Designing a minibinder against a Fur family transcriptional regulator

The target, a Fur family transcriptional regulator from Thermotogota: MYEELRNELKKRKYRITAQREMILKIFLESKGRHLGVDEVYRELLNRNVRVSKATVYRAVELLVELGFLRKLNFGEGLYRYELIDRSTRESHQHVICQKCGKIVEINSEQVKKIVSDISEKTGYVIKWHDLKFYGLCPECQKEESKAPESGQRTEISEEG

The starting binder, 63 residues long: QDETDRIFERMFRPAQRFLDELKAEGMPARELHRVKQEIYSEMFRISFRMEREYNEEQRRRRQ

Computed backbone of the complex, before any changes:
Amino acid sequence: MYEELRNELKKRKYRITAQREMILKIFLESKGRHLGVDEVYRELLNRNVRVSKATVYRAVELLVELGFLRKLNFGEGLYRYELIDRSTRESHQHVICQKCGKIVEINSEQVKKIVSDISEKTGYVIKWHDLKFYGLCPECQKEESKAPESGQRTEISEEG
Amino acid sequence: QDETDRIFERMFRPAQRFLDELKAEGMPARELHRVKQEIYSEMFRISFRMEREYNEEQRRRRQ
Repeated sequence: MYEELRNELKKRKYRITAQREMILKIFLESKGRHLGVDEVYRELLNRNVRVSKATVYRAVELLVELGFLRKLNFGEGLYRYELIDRSTRESHQHVICQKCGKIVEINSEQVKKIVSDISEKTGYVIKWHDLKFYGLCPECQKEESKAPESGQRTEISEEG
Repeated sequence: QDETDRIFERMFRPAQRFLDELKAEGMPARELHRVKQEIYSEMFRISFRMEREYNEEQRRRRQ
């Protein structure tokens, strides 16, 4: 992973810095979890790495641009990031709450069967997949049942 | 430290303040998040280009 990062940085004319490698290390150590910029920033401080939050934002977004991290929208302007594991055949499914943006990661055997069927039908060797499901999390379901509103087809106000 | 990081920080600070002002003025959350995303995306794009150009200039001066 670090060698790939160094090669990609060099290829695209970016500096190879200890900060960028340390941020990737933080995500590697937190595999299977989502981290926000504030969490990455605090972890860097705990490791005595002096950086501004702005620098952390920039570095994380660069890692997204280079294909090492995925940016996730958790709703309400909350963005979190996770490591992309393109070197393994482990594939995950995400279930995303459309109301609050909460994400749950699952590993379904039925999805594996679907992927196998697609491979057989197309003749492709499927190396990995990225599958997202959208719905309502249990907490948002409780909010809807607690105060059920007729949210069907609200008429749109006309522009002035 | 890195020159391009310092320049980005100088762009980032006013942008954050502007967004905080829009929030305080009552901009709806959905619109505020959309504006924030648009501003940040352009700032990242500019910043990454500046870093690449700076590194290429330094490389040429060393040759």

The binder lays two helices across a site that includes the target's helical residues Ala54, Tyr57, Arg58, Glu61 and Leu62, the loop holding Lys13, Tyr14 and Arg15, and nearby Arg20. All structures and binding effects here are model predictions, not experimental findings. Mutations always refer to the binder, and each design is compared with the parent sequence, the best one so far.

1. Problem: What happens with p.Asp5Asn/p.Phe48Asn, one mutation in each helix? Solution: The design comes out far behind in the prediction, with no reliable binding arrangement. In the parent sequence, Asp5 forms a salt bridge with target Arg58, and Phe48 rests against target Tyr14, Glu61 and Leu62. Asparagine offers neither the charge nor the broad nonpolar face, so either loss could be responsible.

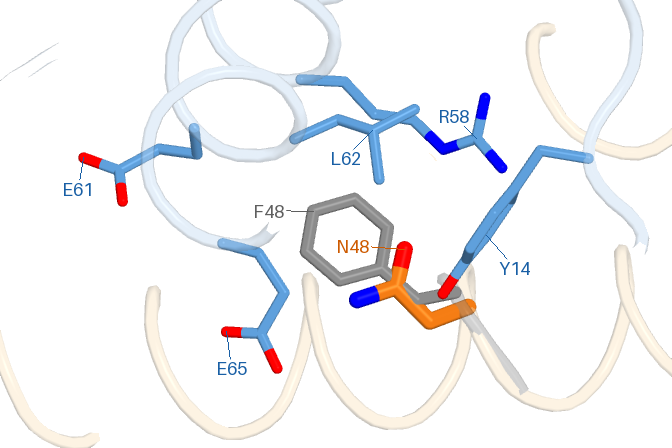
Binder p.Phe48Asn near target Tyr14, Glu61 and Leu62, with the old side chain gray, the new one orange and target residues blue. Here and below, any dashes link polar atoms that lie close in one sampled model; the description keeps to bonds found in a majority of the models.

2. Problem: How does p.Glu51Asp/p.Asn55Asp, in the second helix, fare? Solution: The calculation strongly disfavors it and cannot place the binder confidently. Glu51 normally pairs with target Arg20 and Arg58, hydrogen-bonds to the Arg15 backbone and lies against Tyr14. Aspartate keeps the charge but is one carbon shorter, perhaps too short to reach them all. Asn55's hydrogen bond to the target Lys13 backbone may also suffer.

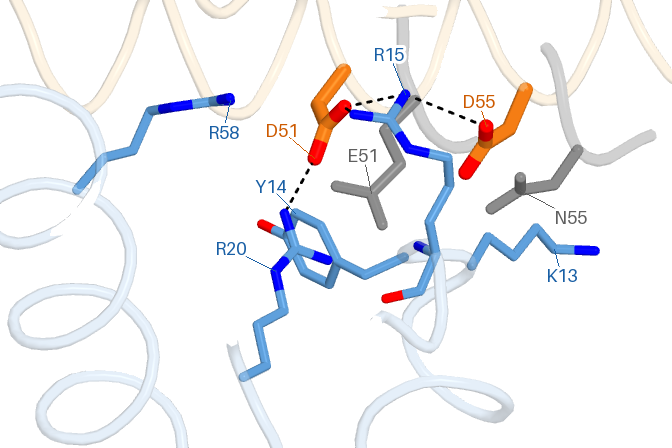
Binder p.Glu51Asp/p.Asn55Asp with target Lys13, Arg15, Arg20 and Arg58.

3. Problem: What follows when p.Phe12Met/p.His33Ala/p.Phe44Leu replaces three rings? Solution: The design comes out ahead in the prediction and becomes the parent sequence. Leu44 keeps phenylalanine's contacts with target Tyr57, Arg58 and Glu61. Met12 retains target Ala54, trading Tyr57 for Gly160. Ala33 still touches target Glu76 but loses histidine's hydrogen bond there and its contact with Gly77.

Elsewhere, binder Asp5, Phe8 and Glu9 gain contacts with target Thr55, Tyr57 and Ser52, respectively, while binder Gln37 leaves target Tyr79. Less bulk may let the first helix settle better, though no single mutation can take the credit.

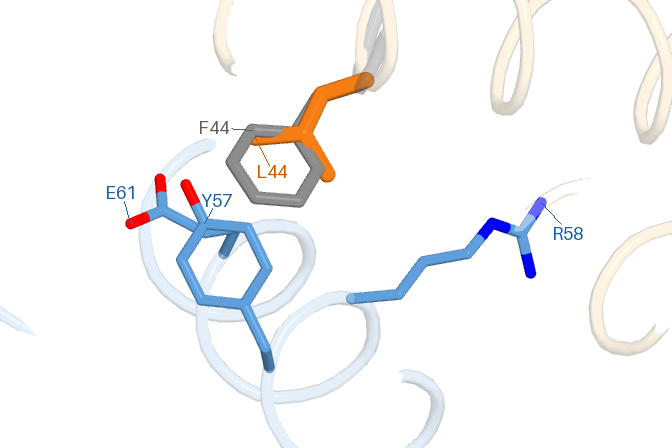
Binder p.Phe44Leu with target Tyr57, Arg58 and Glu61.

4. Problem: What is the effect of p.Asp2Asn/p.Phe8Gly/p.Glu51Asp? Solution: It brings a large predicted loss, leaving the binder's position uncertain. Asp2 only grazes target Arg15 in the parent sequence, but Phe8 covers target Ala54, Tyr57 and Arg58. Glycine removes that ring and tends to loosen helices, probably compounding any damage from shortening Glu51.

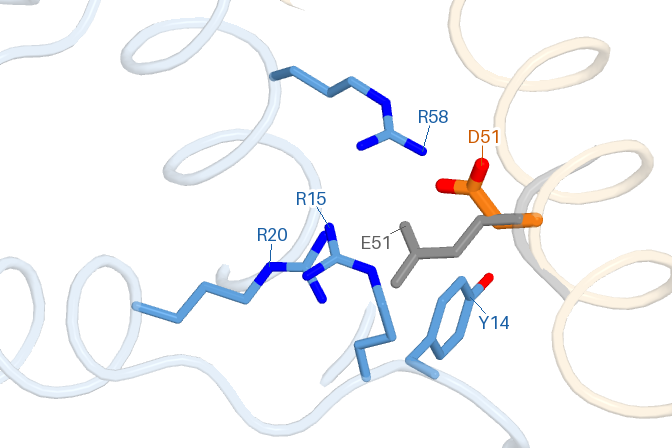
Binder p.Glu51Asp with target Tyr14, Arg15, Arg20 and Arg58.

5. Problem: How does the second helix respond to p.Ala29Leu/p.Lys36Arg/p.Glu51Asp? Solution: The design falls far behind in the prediction, without a dependable pose. Ala29 and Lys36 have only glancing contacts to lose, with target Glu76 and Glu158. Suspicion therefore falls on Asp51 and its reach to the target's arginines, although it is never tested alone.

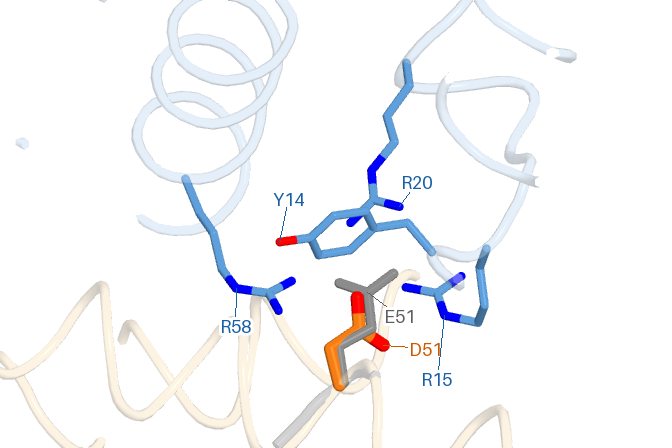
Binder p.Glu51Asp beside target Arg20 and Arg58.

6. Problem: What does p.Phe48Trp/p.Arg52Pro/p.Glu56Met do along the second helix? Solution: The modelled interaction gets much weaker. The larger Trp48 keeps target Glu61 and Leu62 and reaches Glu65, but gives up Tyr14 and Arg58. Pro52 still touches target Tyr14, without arginine's hydrogen bond to it or contact with Lys13, and proline may distort the helix. Met56 also lets go of target Lys13, so the hold on this loop appears to erode.

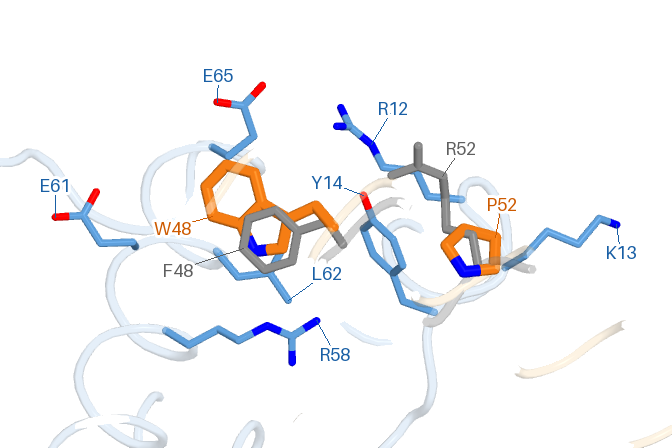
Binder p.Phe48Trp/p.Arg52Pro with target Lys13, Tyr14, Glu61, Leu62 and Glu65.

7. Problem: Where does p.Leu44Asp/p.Glu56Ala leave the binder? Solution: It is heavily disfavored by the calculation, and no trustworthy complex emerges. Leu44 sits against target Tyr57, Arg58 and Glu61. Aspartate there would be costly to shield from water and could repel Glu61. Alanine also trims away most of the Glu56 side chain that meets target Lys13.

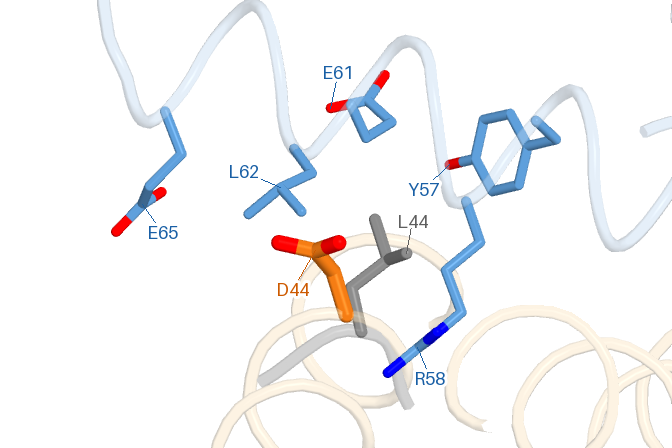
Binder p.Leu44Asp with target Tyr57, Arg58 and Glu61.

8. Problem: What comes of p.Lys36Tyr/p.Tyr40Gln, a turn apart in the second helix? Solution: The predicted loss is large. Tyr36 finds no lasting partner where lysine brushed target Glu158. Gln40 still meets target Tyr57, as tyrosine did, but binder Met12 slips off target Ala54. The ring at position 40 may provide packing that a slimmer polar side chain cannot.

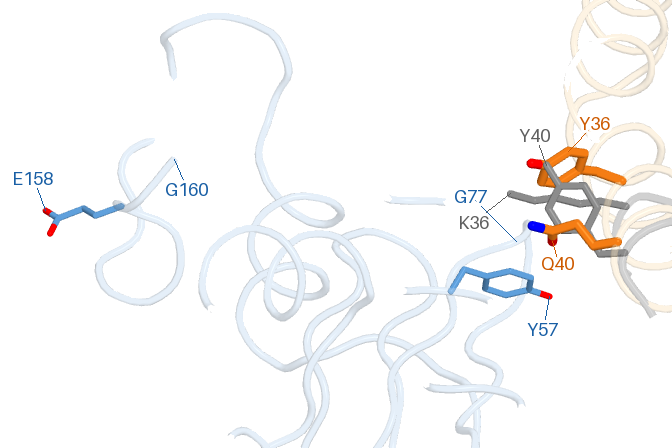
Binder p.Lys36Tyr/p.Tyr40Gln with target Tyr57 and Glu158.

9. Problem: How does swapping two acids for branched hydrocarbons, p.Glu51Val/p.Glu56Ile, turn out? Solution: The design trails far behind in the prediction and has no credible pose. Valine cannot reproduce Glu51's salt bridges to target Arg20 and Arg58 or its hydrogen bond to the Arg15 backbone. Isoleucine removes another negative charge beside target Lys13. Both seem poorly matched to this positive surface.

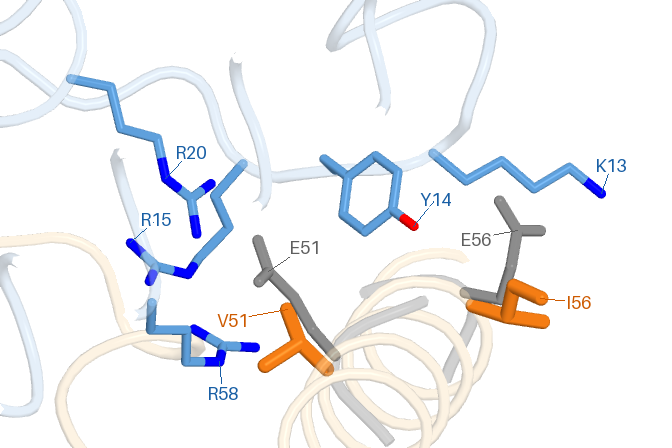
Binder p.Glu51Val/p.Glu56Ile with target Lys13, Arg15, Arg20 and Arg58.

10. Problem: What about p.Lys36Glu/p.Glu56Asp, which reverses one charge and shortens another side chain? Solution: The calculation disfavors it by a wide margin. Position 36 exchanges a faint contact with target Glu158 for one with Gly77, while Asp56 stays against target Lys13 and adds a salt bridge to it. These contacts do not explain the loss, a reminder that an extra ion pair guarantees nothing.

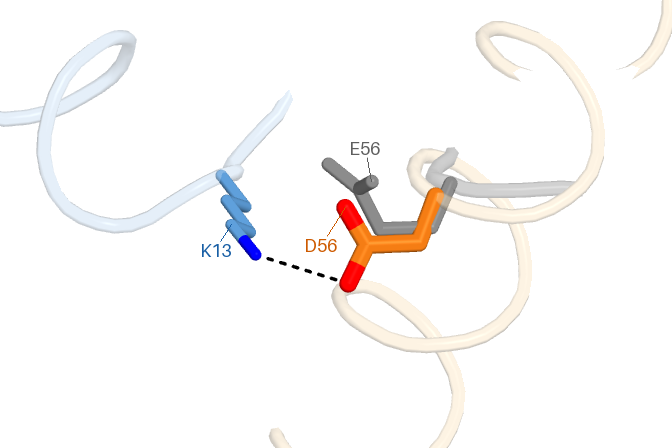
Binder p.Glu56Asp with target Lys13.

11. Problem: What results from p.Phe8Tyr/p.Glu9Arg/p.Arg52Val, spanning both helices? Solution: A large predicted loss follows, and the binding arrangement is unresolved. Tyrosine adds a hydroxyl to the ring lying on target Ala54, Tyr57 and Arg58. Arginine replaces Glu9, which hydrogen-bonds to target Ser52 and Thr55, with a positive group. Valine cannot make Arg52's hydrogen bond to target Tyr14. Any of the three could contribute.

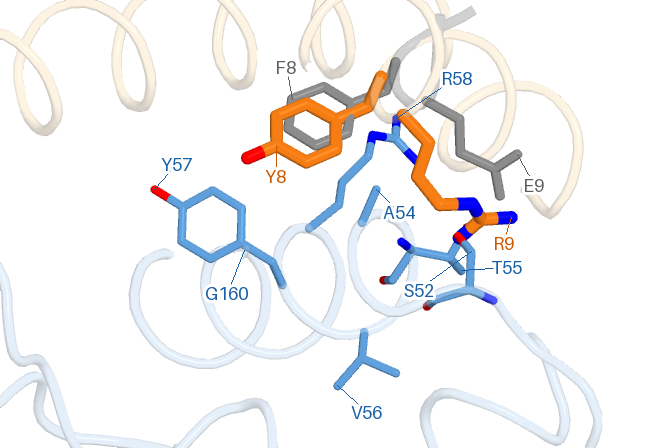
Binder p.Phe8Tyr/p.Glu9Arg with target Ser52, Ala54, Thr55, Tyr57 and Arg58.

12. Problem: How does p.Phe8Met/p.Glu56Lys compare with the parent sequence? Solution: The modelled interaction is far weaker. Met8 keeps phenylalanine's three target partners, and binder Thr4 gains a hydrogen bond to target Arg58, but binder Glu9 loses its bonds to target Ser52 and Thr55. Lys56 hardly meets target Lys13, plausibly because like charges repel. The flexible methionine may also seat the first helix less precisely.

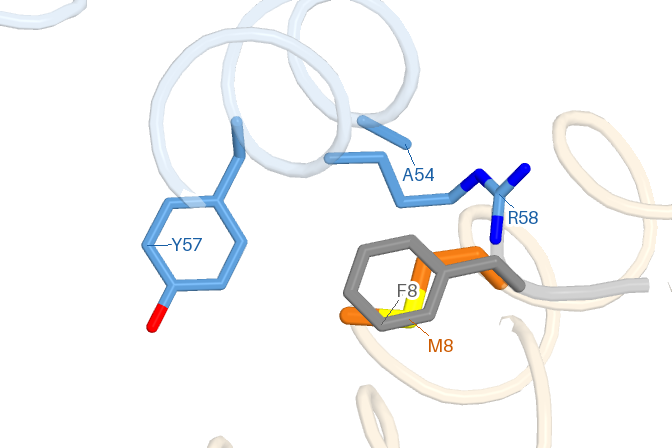
Binder p.Phe8Met with target Ala54, Tyr57 and Arg58.

13. Problem: What does the calculation make of p.Ala29Leu/p.Arg52Tyr? Solution: It puts the design far behind. Leu29 loses alanine's marginal contact with target Glu76. Tyr52 keeps target Lys13 but neither touches nor hydrogen-bonds to Tyr14, and binder Phe48 parts from target Glu61. Arginine's long, flexible chain may serve both loop residues in a way a rigid ring cannot.

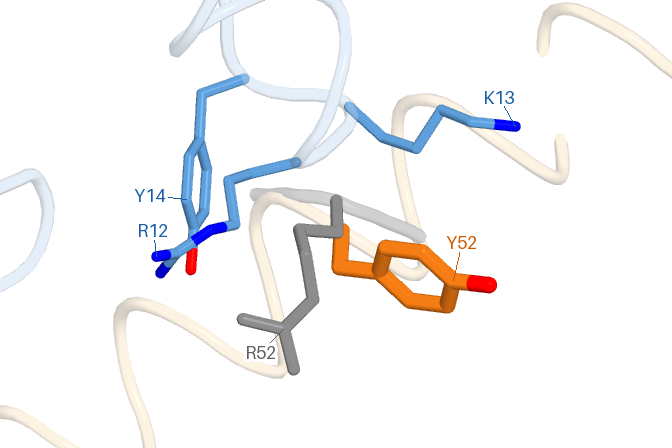
Binder p.Arg52Tyr with target Lys13 and Tyr14.

14. Problem: What is the outcome of p.Lys36His/p.Glu51Thr/p.Glu56Trp? Solution: The design is strongly disfavored, with no convincing placement in the model. Histidine replaces a lysine that scarcely meets the target, and tryptophan puts bulk beside target Lys13. Threonine is polar but short and uncharged. Alongside the aspartate and valine variants, this suggests that position 51 needs both length and negative charge.

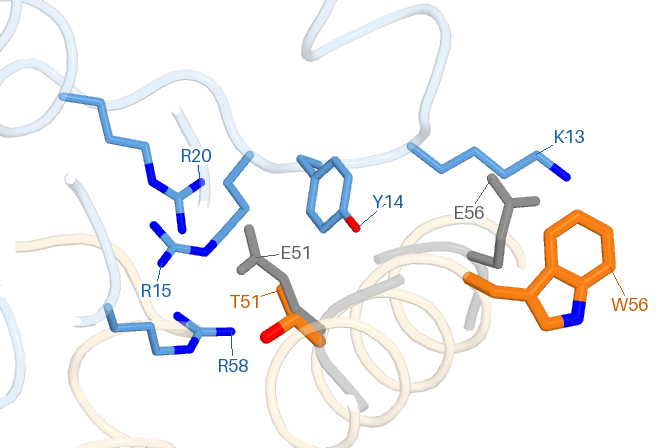
Binder p.Glu51Thr/p.Glu56Trp with target Lys13, Arg15, Arg20 and Arg58.

15. Problem: What happens near the end of the second helix with p.Asn55Val/p.Gln58Glu? Solution: The result is a predicted gain, and this design becomes the parent sequence. Val55 exchanges asparagine's hydrogen bond to the target Lys13 backbone for packing against Lys13 and Tyr14. Binder position 58, previously without a stable partner, now forms a salt bridge with target Arg15. Both plausibly help, since the loop offers nonpolar surface as well as positive charge, but their shares are unknown.

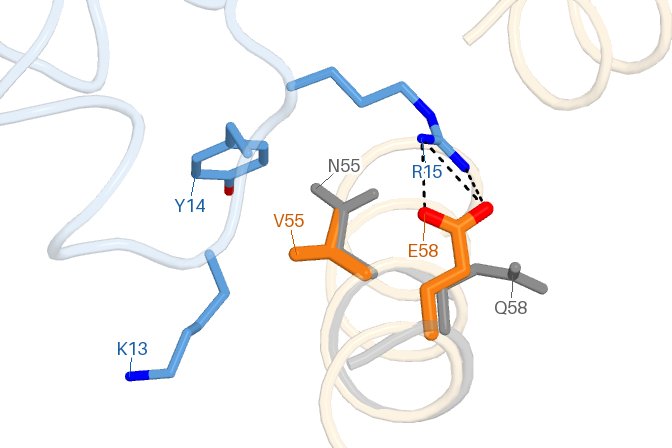
Binder p.Asn55Val/p.Gln58Glu with target Lys13, Tyr14 and Arg15.

16. Problem: What effect does p.Leu19His/p.Ala29Pro/p.Ile46Leu have? Solution: The prediction is essentially level, and the parent sequence stays. Binder positions 19 and 46 have no persistent target contact before or after, and Pro29 loses only a light touch on target Glu76. Lying outside the main interface probably makes these mutations tolerable.

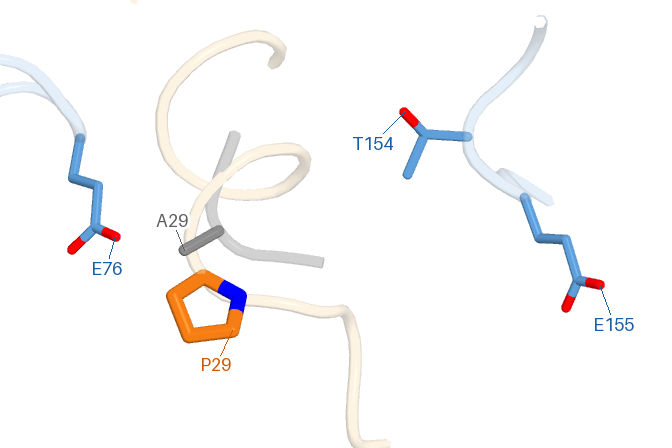
Binder p.Ala29Pro with target Glu76, Thr154 and Glu155.

17. Problem: How does p.Gln37Phe/p.Glu58Gln/p.Arg59Asp, all in the second helix, perform? Solution: The modelled interaction weakens sharply. In the current parent sequence, Gln37 touches and hydrogen-bonds to target Tyr79, whereas Phe37 meets target Leu66. Gln58 loses the salt bridge to target Arg15. Asp59 removes a like charge near target Lys13 but gains no partner. The binder shifts, and its Glu9 loses both bonds to target Ser52 and Thr55, suggesting that these polar contacts help set its position.

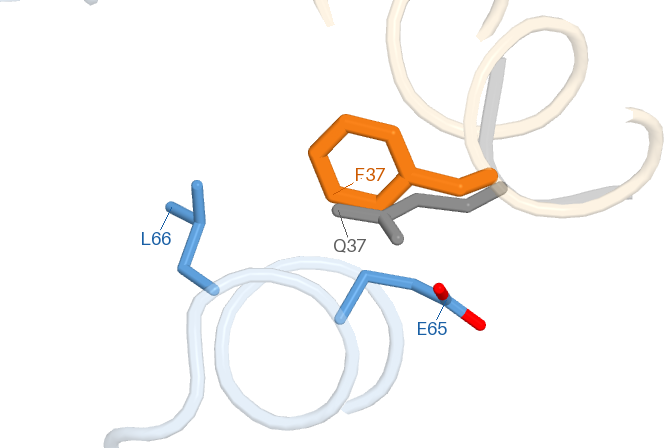
Binder p.Gln37Phe with target Glu65 and Leu66.

18. Problem: What becomes of the complex with the adjacent mutations p.Ser47Ala/p.Phe48Met? Solution: The design lands far behind in the prediction, with its pose in doubt. Ser47 hydrogen-bonds to target Arg58 through both backbone and side chain, and alanine lacks the hydroxyl. Methionine stays nonpolar but may not match Phe48's flat fit against target Tyr14, Arg58, Glu61 and Leu62.

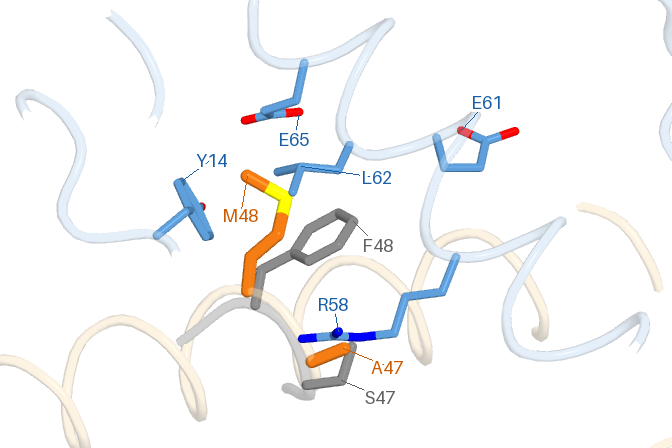
Binder p.Ser47Ala/p.Phe48Met with target Tyr14, Arg58, Glu61 and Leu62.

19. Problem: How does p.Gln1Tyr/p.Tyr40His/p.Leu44His fare? Solution: The calculation shows a large loss and gives no firm pose. Tyrosine replaces the terminal Gln1, which lies against target Arg15. Tyr40 and Leu44 both press on target Tyr57, with Leu44 also meeting Arg58 and Glu61. Since phenylalanine is accommodated at position 44, histidine's polarity seems a likelier problem there than its ring.

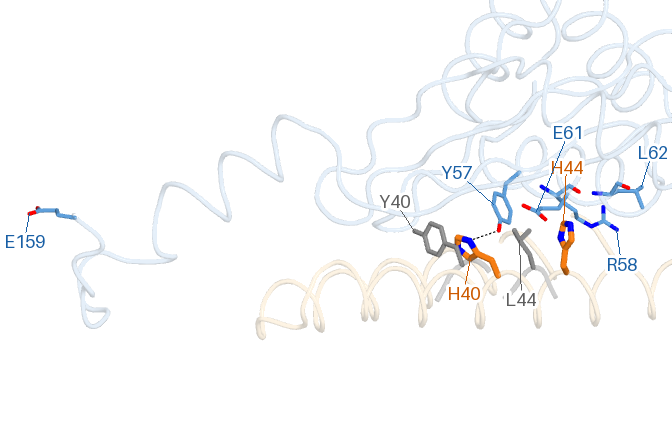
Binder p.Tyr40His/p.Leu44His with target Tyr57, Arg58 and Glu61.

The best overall is design 15, which carries p.Phe12Met/p.His33Ala/p.Phe44Leu/p.Asn55Val/p.Gln58Glu and comes out ahead of the start with a confidently predicted interface: QDETDRIFERMMRPAQRFLDELKAEGMPARELARVKQEIYSEMLRISFRMEREYVEEERRRRQ

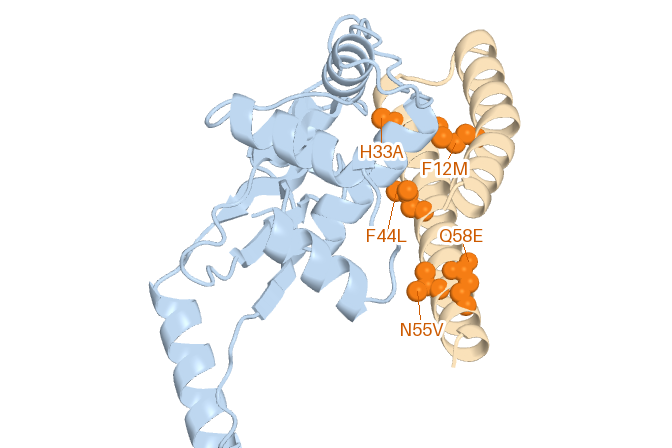
The final complex, with the target pale blue, the binder pale orange and side chains that differ from the start as orange spheres.

What does this target want? Every design combines mutations, so preferences at single positions are inferences. The predictions favor nonpolar cover over the target helix running from Ala54 to Leu62, supplied by binder Phe8, Met12, Tyr40, Leu44 and Phe48. They favor full-length Glu51 between target Arg20 and Arg58, with binder Thr4, Asp5 and Ser47 also engaging that Arg58. At the target's Lys13 to Arg15 loop, they favor binder Arg52 for hydrogen bonding, Val55 for packing, and Glu56 and Glu58 for salt bridges. Binder Glu9 and Gln37 add hydrogen bonds at the edges.

The predictions argue against shortening or neutralizing binder Glu51, placing polar residues at 44, or replacing Phe8, Phe48 or Arg52, even with seemingly similar side chains. Binder positions 19, 29 and 46 appear to leave some room for variation.